A phenylalanine on a helix is the landmark of this site, which also includes small and aliphatic side chains, an aspartate and a strand bearing both charges. The target is a DUF3305 domain-containing protein from Pseudomonadota.

Target sequence: MSQPEPALPADAAPSLTVWYGRIPVDGNRWIDHRWEIVGLELDAAAPQTSADGQRVPRASPPLQLHGDEAEGYLLNLTASEPSLFVLVRTAEDDGNPAEAGPPRIAAISASFHEAARWIDGGETVERLPLPATWAEAIEAYARSRLKPPEEKRPKRRYAEAGDKHERPGH

Starting minibinder, 76 residues: RRRRDFLLKEMKRELEKPFPPSVVEELMSGFEKAIGEGNSSNSSFAFIIFKVFNENGFPWEEYKIAFKILRKFRRR

In silico complex, binder last:
């Protein structure tokens, strides 16, 4: 049984680009815009800020799957709007918010548990729709991790491997 | 603790402004249980909001309102 710690299937793991849109802010002489996530693009060839500066790309870390998050994945997949949760870093970066680009993407997750931990830790979390093409792979991973871990070699089993039981010639 | 009980009561009052009483009662029940059970992935206040709001079909904008209220009462 292979270790299920890598991102989505390695031979199909897409590169991830989060797109921000620049939204005008009127009536504030210190801030003339804000940034809002407007989309996710897979396998963008060479994403670049649009000529008018209104769309700015940010590279995202890959989506990684972890067995400890299996319940969090399944809760999300059965939600009315399955989601990708995006950890963004904004407040520390805006020493000049009028000139600062959009937030950077620090992490991405499909787990309710992981998103909740980020929020409990005071982080800023945004949401995107989960790409439908990922749902099957995430579900298969999560269900395989909820089965009994017989093939994972539980440590306590071999500790009792009977030095006393395998006596030839009884 | 008396301070925690006071903060939970004030948090309940803030949650009752934007959310239906039945939803708030579900949240408060979950929060009280989470306090009693300690550190598990299923016992965080943010996770309780995820679970209750998911069960009630709330859109992400409602989650964000609840998370802002949670942050107001979490002094970390």
């Amino acid at each position: 049984m292979s270790q299920p710690e890598p991102a989505l299937p390695a031979d199909a793991a897409p590169s991830l680009t989060v797109w921000y849109g620049r939204i005008p802010v009127d009536g504030n002489r210190w801030i003339d815009h804000r940034w809002e996530i407007v989309g996710l693009e897979l396998d963008a060839a060479a994403p670049q800020t649009s000529a008018d500066g209104q769309r700015v790309p940010r590279a995202s870390p890959p989506l990684q799957l972890h067995g400890d998050e299996a319940e969090g994945y399944l809760l999300n997949l059965t939600a009315s709007e399955p989601s990708l949760f995006v950890l963004v870093r904004t407040a520390e970066d805006d020493g000049n918010p009028a000139e600062a680009g959009p937030p950077r993407i620090a992490a991405i997750s499909a787990s309710f548990h992981e998103a909740a931990r980020w929020i409990d830790g005071g982080e800023t979390v945004e949401r995107l729709p989960l790409p439908a093409t990922w749902a099957e792979a995430i579900e298969a991973y999560a269900r395989s991790r909820l089965k009994p871990p017989e093939e994972k070699r539980p440590k306590r089993r071999y500790a009792e491997a009977g030095d006393k039981h395998e006596r030839p010639g009884h | 603790r008396r301070r925690r009980d006071f903060l939970l009561k004030e948090m309940k009052r803030e949650l009752e402004k934007p959310f239906p009483p039945s939803v708030v009662e579900e949240l408060m029940s979950g929060f009280e249980k989470a306090i009693g059970e300690g550190n598990s992935s299923n016992s965080s206040f943010a996770f309780i909001i995820f679970k209750v709001f998911n069960e009630n079909g709330f859109p992400w904008e409602e989650y964000k309102i609840a998370f802002k209220i949670l942050r107001k009462f979490r002094r970390r």

The binder meets the site mainly through its third and fourth helices. Each step mutates the binder and is compared with the baseline, the best design so far. All structures and outcomes here are computed, and none comes from an experiment.

## Step 1: The aromatics of helix 3

F47L, F50L and N54S together are predicted to boost binding. Binder Leu47 keeps the target's Phe112 and His113 and trades Leu75 for Ala116, while Leu50 trades target Phe85 for Phe112. Binder Ser54 also reaches Phe112, and its backbone hydrogen-bonds to target Ser80. Smaller side chains may let the helix settle around the phenylalanine, outweighing two lost hydrogen bonds to target Asp120. All three mutations enter the baseline.

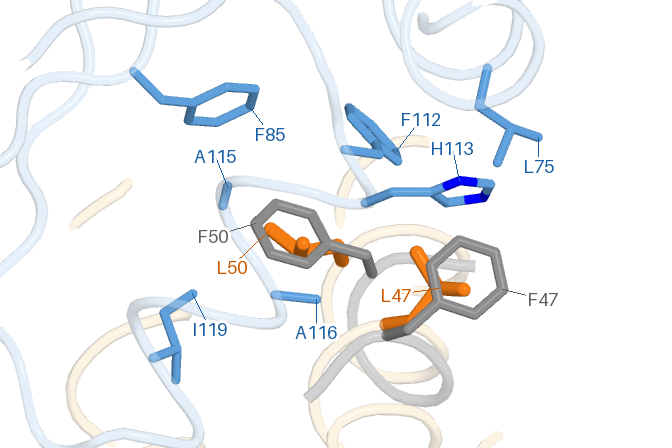
F47L and F50L, with old side chains in gray, new ones in orange and target residues, including Phe85, Phe112 and His113, in blue. The close-ups each come from a single predicted structure, whose polar contacts are dashed; only those that persist from model to model count as bonds in the text.

## Step 2: Threonine and methionine for the leucines

L47T, L50M and R75Y come out far behind in the prediction. Binder Thr47 only grazes the target's Phe112, His113 and Ala116, probably because it is too short and polar to fill leucine's place. Binder Met50 still packs, and position 75 has no lasting contact before or after, so suspicion falls on Thr47. The baseline stands.

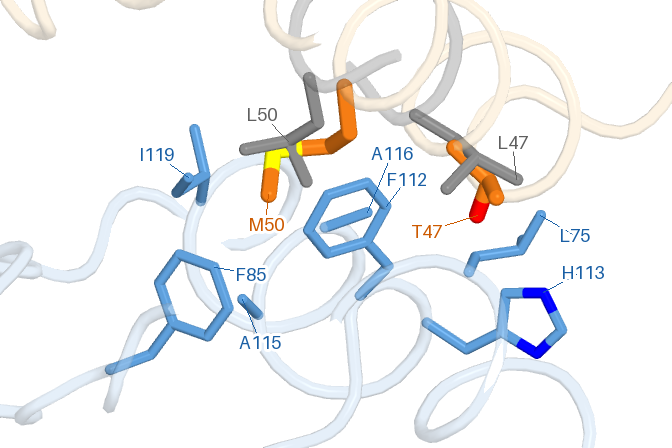
L47T and L50M beside target Phe85, Phe112, His113 and Ala116.

## Step 3: Position 46 and the loop

The combination of A46S, F58M and P59I is predicted to be neutral. Binder Ser46 gives up target Ile119 but hydrogen-bonds to Asp120, plausibly an even exchange. The two loop residues lose only a faint touch on target Arg127. None is kept.

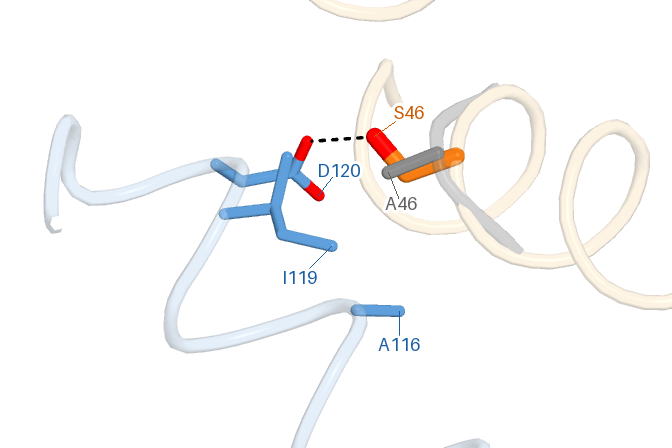
A46S with target Ala116, Ile119 and Asp120.

## Step 4: Aliphatic replacements

L47I, S54A and F67I are predicted to be very harmful and are discarded. Binder Ile47 retains only target His113, suggesting that branching next to the backbone fits poorly even at leucine's size. Binder Ala54 loses the hydrogen bond to target Ser80 and most of its contact with Phe112. On helix 4, Ile67 still rests on target Ile119.

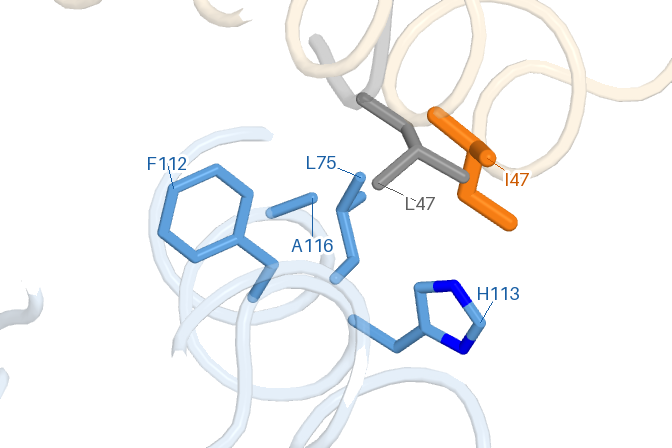
L47I among target Leu75, Phe112, His113 and Ala116.

## Step 5: The charges on helix 3

With S43N, K51V and E55H, the design comes out ahead in the prediction. Binder Val51 covers the target's Leu75 and Phe112 as lysine did, but without a charge. His55 brushes target Thr78, while Asn43 leaves target Asp120. Elsewhere, binder Ser44 regains its hydrogen bond to Asp120, and Ser54 adds a backbone-to-backbone bond with target Ser80. The helix may simply sit better, and all three mutations are carried forward.

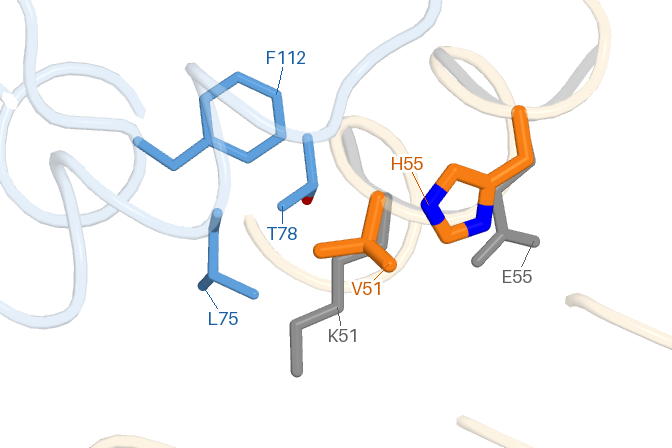
K51V and E55H near target Leu75, Thr78 and Phe112.

## Step 6: Positions 46, 60 and 74

A46K, W60H and R74A are predicted to diminish binding sharply. The variant cannot be placed reliably, so only the old contacts offer clues. Binder Ala46 fits against target Ala116 and Ile119, where lysine may be too long. Binder Trp60 spans target Phe85 and the strand from Val125 to Arg127, probably more than histidine can cover. Alanine also cannot replace the salt bridge from binder Arg74 to target Asp120. The baseline is unchanged.

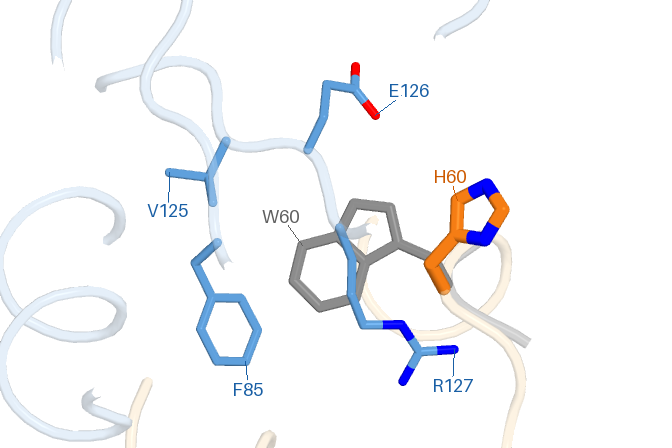
W60H laid onto the baseline pose, with target Phe85, Val125, Glu126 and Arg127.

## Step 7: The end of helix 3

The prediction puts V51I, S54I and F58L far behind, and they are dropped. Binder Ile51 keeps valine's partners, and Leu58 loses only a marginal contact. Ile54 still lies against target Ala79 and Phe112, but the hydrogen bonds to Ser80 vanish. Because these use the binder's backbone, the side chain probably matters by setting how the helix approaches the target loop. Binder Tyr63 also loses its bond to target Arg127.

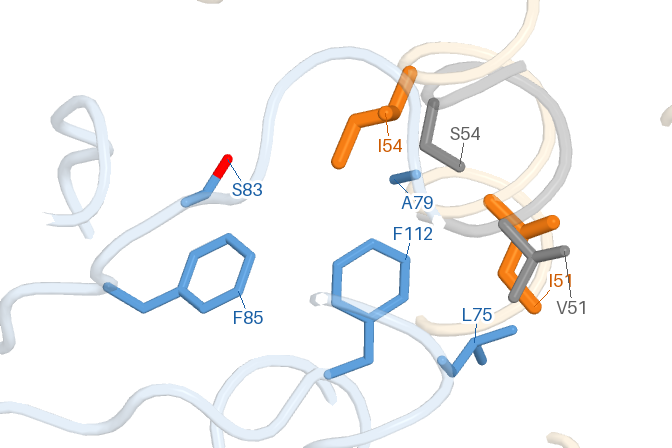
V51I and S54I with target Leu75, Ala79, Phe85 and Phe112.

## Step 8: Positions 50, 67 and 74

L50V, F67D and R74L are predicted to be strongly deleterious, leaving no dependable model of the complex. Valine may fall short of the patch around target Phe85 and Phe112 that binder Leu50 fills. Binder Asp67 would put a charge against target Ile119, and Leu74 cannot pair with target Asp120. Any of these could contribute, and none is retained.

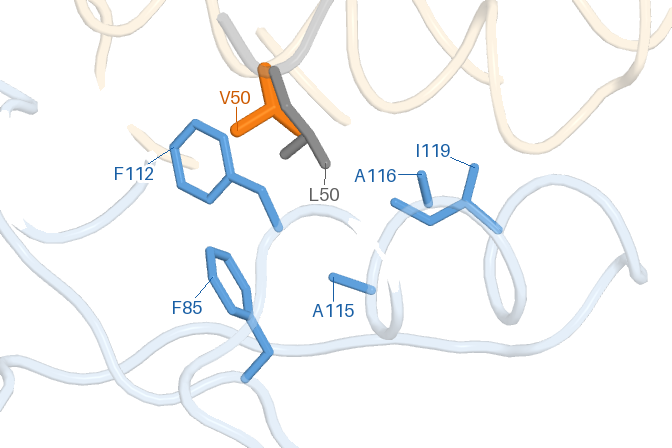
L50V overlaid on the baseline pose, beside target Phe85, Phe112, Ala115 and Ala116.

## Step 9: Glutamines and a serine

S54Q, H55S and W60Q are predicted to diminish binding greatly, so the baseline stays. No trustworthy pose emerges. Glutamine may crowd the target's Ala79 and Ser80 where binder Ser54 fits, and at position 60 it lacks tryptophan's broad, flat surface. Binder His55 has little contact to lose.

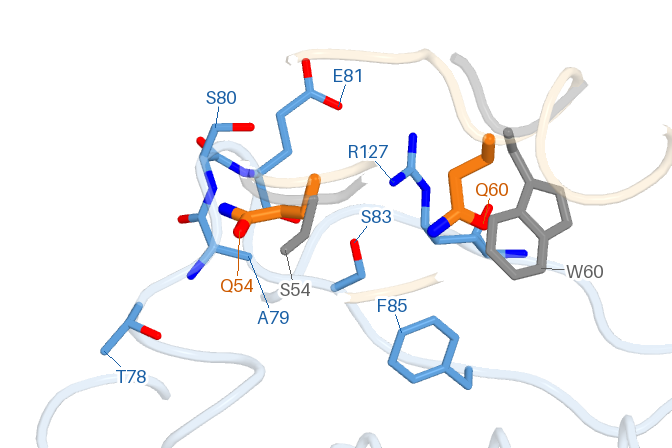
S54Q and W60Q placed on the baseline pose, with target Ala79, Ser80, Phe85 and Arg127.

## Step 10: An acid at position 46

A46E, L47V and F58N fall far behind in the prediction and are set aside. With the binder's placement uncertain, the causes can only be inferred. Binder Glu46 would bring bulk and a like charge near target Asp120, while Val47 shares the early branching of threonine and isoleucine.

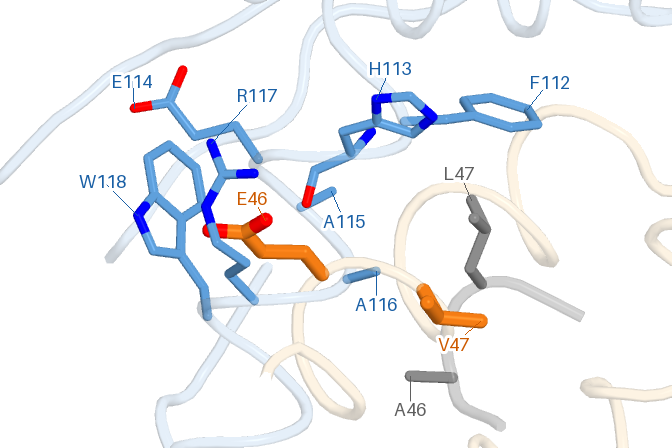
A46E and L47V laid onto the baseline pose, along the target stretch from Phe112 to Trp118.

## Step 11: Positions 36, 46 and 51

G36D, A46T and V51R are predicted to be harmless, without an advantage. Binder Thr46 keeps alanine's packing and adds a hydrogen bond to target Asp120, but Ser44 loses its own, and both binder leucines at 47 and 50 shed some packing. Arg51 lies on target Leu75 and Phe112, presumably through its aliphatic stem, and Asp36 on helix 2 makes no lasting contact. The mutations are not adopted.

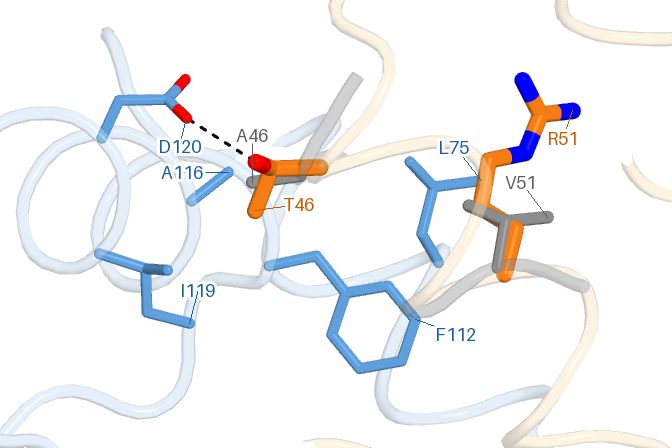
A46T and V51R with target Leu75, Phe112, Ile119 and Asp120.

## Step 12: Moving the aromatic bulk

Together, L50F, W60M and R74K are predicted to be highly deleterious. Binder Phe50 packs broadly, and Lys74 preserves the salt bridge. Met60, however, holds only target Arg127, giving up Phe85, Glu126 and Val125, including the bond to Val125's backbone. The binder also shifts, which could reflect either the missing indole or the added bulk at 50. Nothing carries forward.

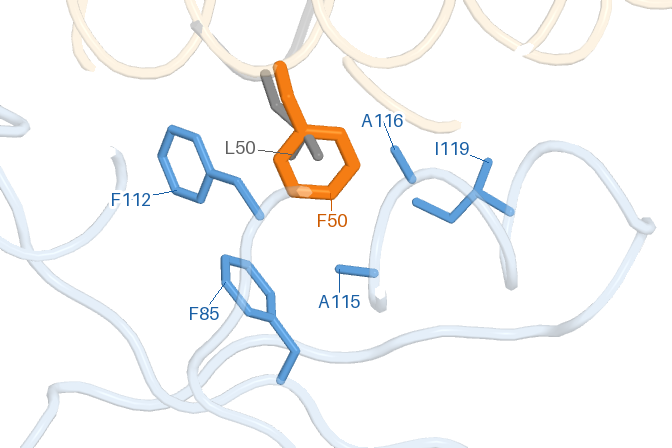
L50F among target Phe85, Phe112, Ala115, Ala116 and Ile119.

## Step 13: Positions 12, 18 and 53

K12R, P18V and F53L come out level with the baseline in the prediction and are not kept. None of these binder positions engages the target consistently in either design. Binder Tyr63 loses its hydrogen bond to target Arg127, which suggests that this bond is dispensable.

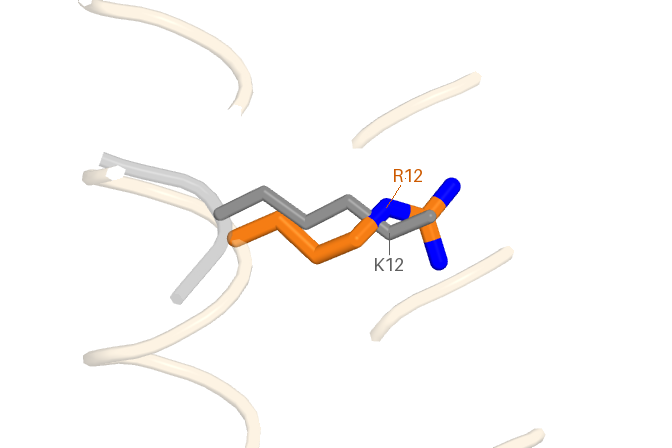
K12R, with no target residue near enough to draw.

## Step 14: Along helix 4

K64R, F67N and R74T are predicted to be very harmful. Binder Arg64 maintains the salt bridge to target Glu126 and adds a bond to Val125's backbone. But Asn67 scarcely reaches target Ile119, Thr74 lets go of target Asp120, and binder Ala46 loses its packing. New contacts to Ile119 from binder Trp60 and Tyr63 apparently do not compensate. The baseline holds.

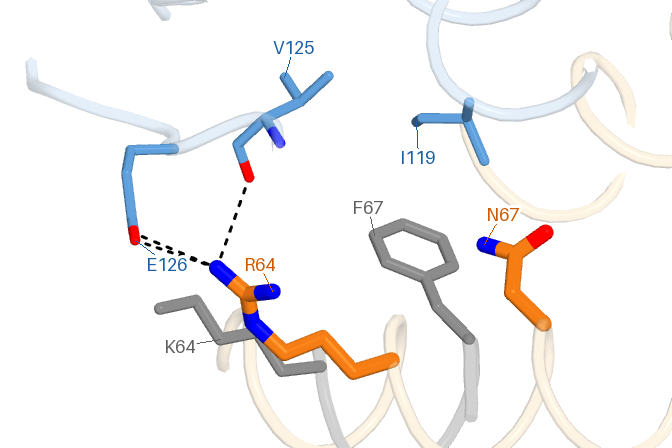
K64R and F67N beside target Ile119, Val125 and Glu126.

## Step 15: Redistributing hydroxyls

N42S, A46T and Y63I are predicted to be beneficial and join the baseline. Binder Ser42 hydrogen-bonds to target Asp120, where asparagine had no stable contact, and Thr46 does too while still packing against Ala116 and Ile119. Ile63 gives up tyrosine's bond to target Arg127. Elsewhere, binder His55 bonds to the backbone of target Leu75, although Ser44 loses its bond and Leu50 some packing. Since A46T also appears in a neutral step, the gain may depend on paired hydroxyls around Asp120, but no variant isolates this.

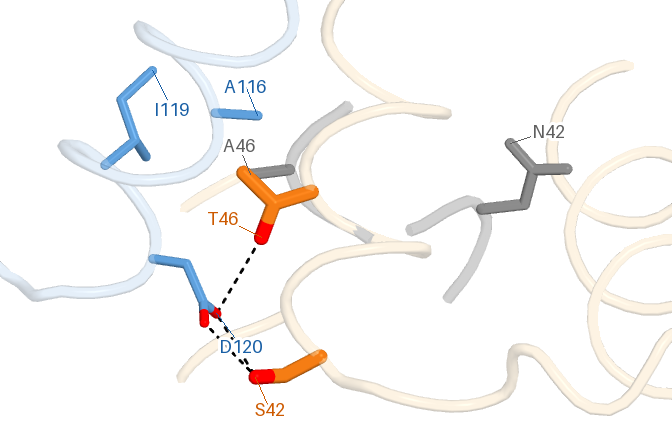
N42S and A46T with target Ala116, Ile119 and Asp120.

## Step 16: Positions 47, 60 and 67

L47Q, W60E and F67W come out far behind in the prediction, with no reliable pose, and are rejected. Binder Gln47 would set an amide against target Phe112, and Glu60 would replace the indole with an acid near target Glu126. The effect of binder Trp67 cannot be separated from these.

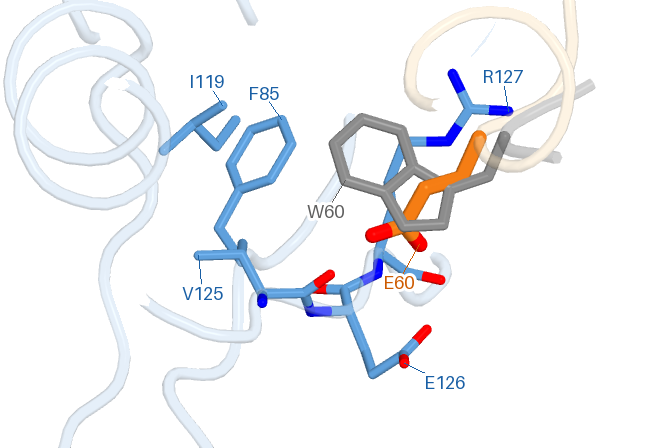
W60E superimposed on the baseline pose, with target Phe85, Ile119, Val125, Glu126 and Arg127.

## The resulting design and the site's preferences

The best design is that of step 15, which includes the mutations from steps 1 and 5 and comes out far ahead of the start in the prediction. Its interface is modelled with confidence.

Final sequence: RRRRDFLLKEMKRELEKPFPPSVVEELMSGFEKAIGEGNSSSNSFTLIILVVFSHNGFPWEEIKIAFKILRKFRRR

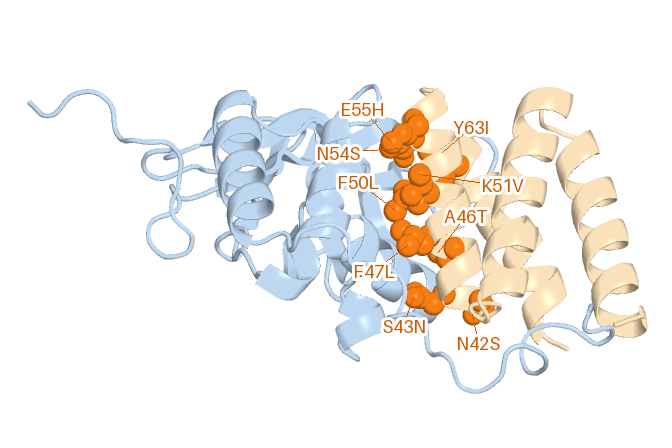
The whole final complex, with the target in pale blue, the binder in pale orange and side chains that differ from the start as orange spheres.

On helix 3, the predictions favor leucines at binder positions 47 and 50, packed around target Phe112, and serine at 54, where the backbone bonds to target Ser80. Position 51 is more permissive, covering target Leu75 with valine or arginine. Near target Asp120, they favor small hydroxyl side chains at 42 and 46.

On helix 4, they favor keeping Trp60 across target Phe85 and the strand from Val125 to Arg127, Phe67 on target Ile119, and positive charges at 64 and 74 facing target Glu126 and Asp120.

The predictions argue against beta-branched or polar residues at 47, long charged ones at 46, bulk at 54, polar ones at 67 and the loss of Trp60 or the charge at 74. Because every step combines mutations, these warnings rest on recurring patterns, with no single substitution tested alone.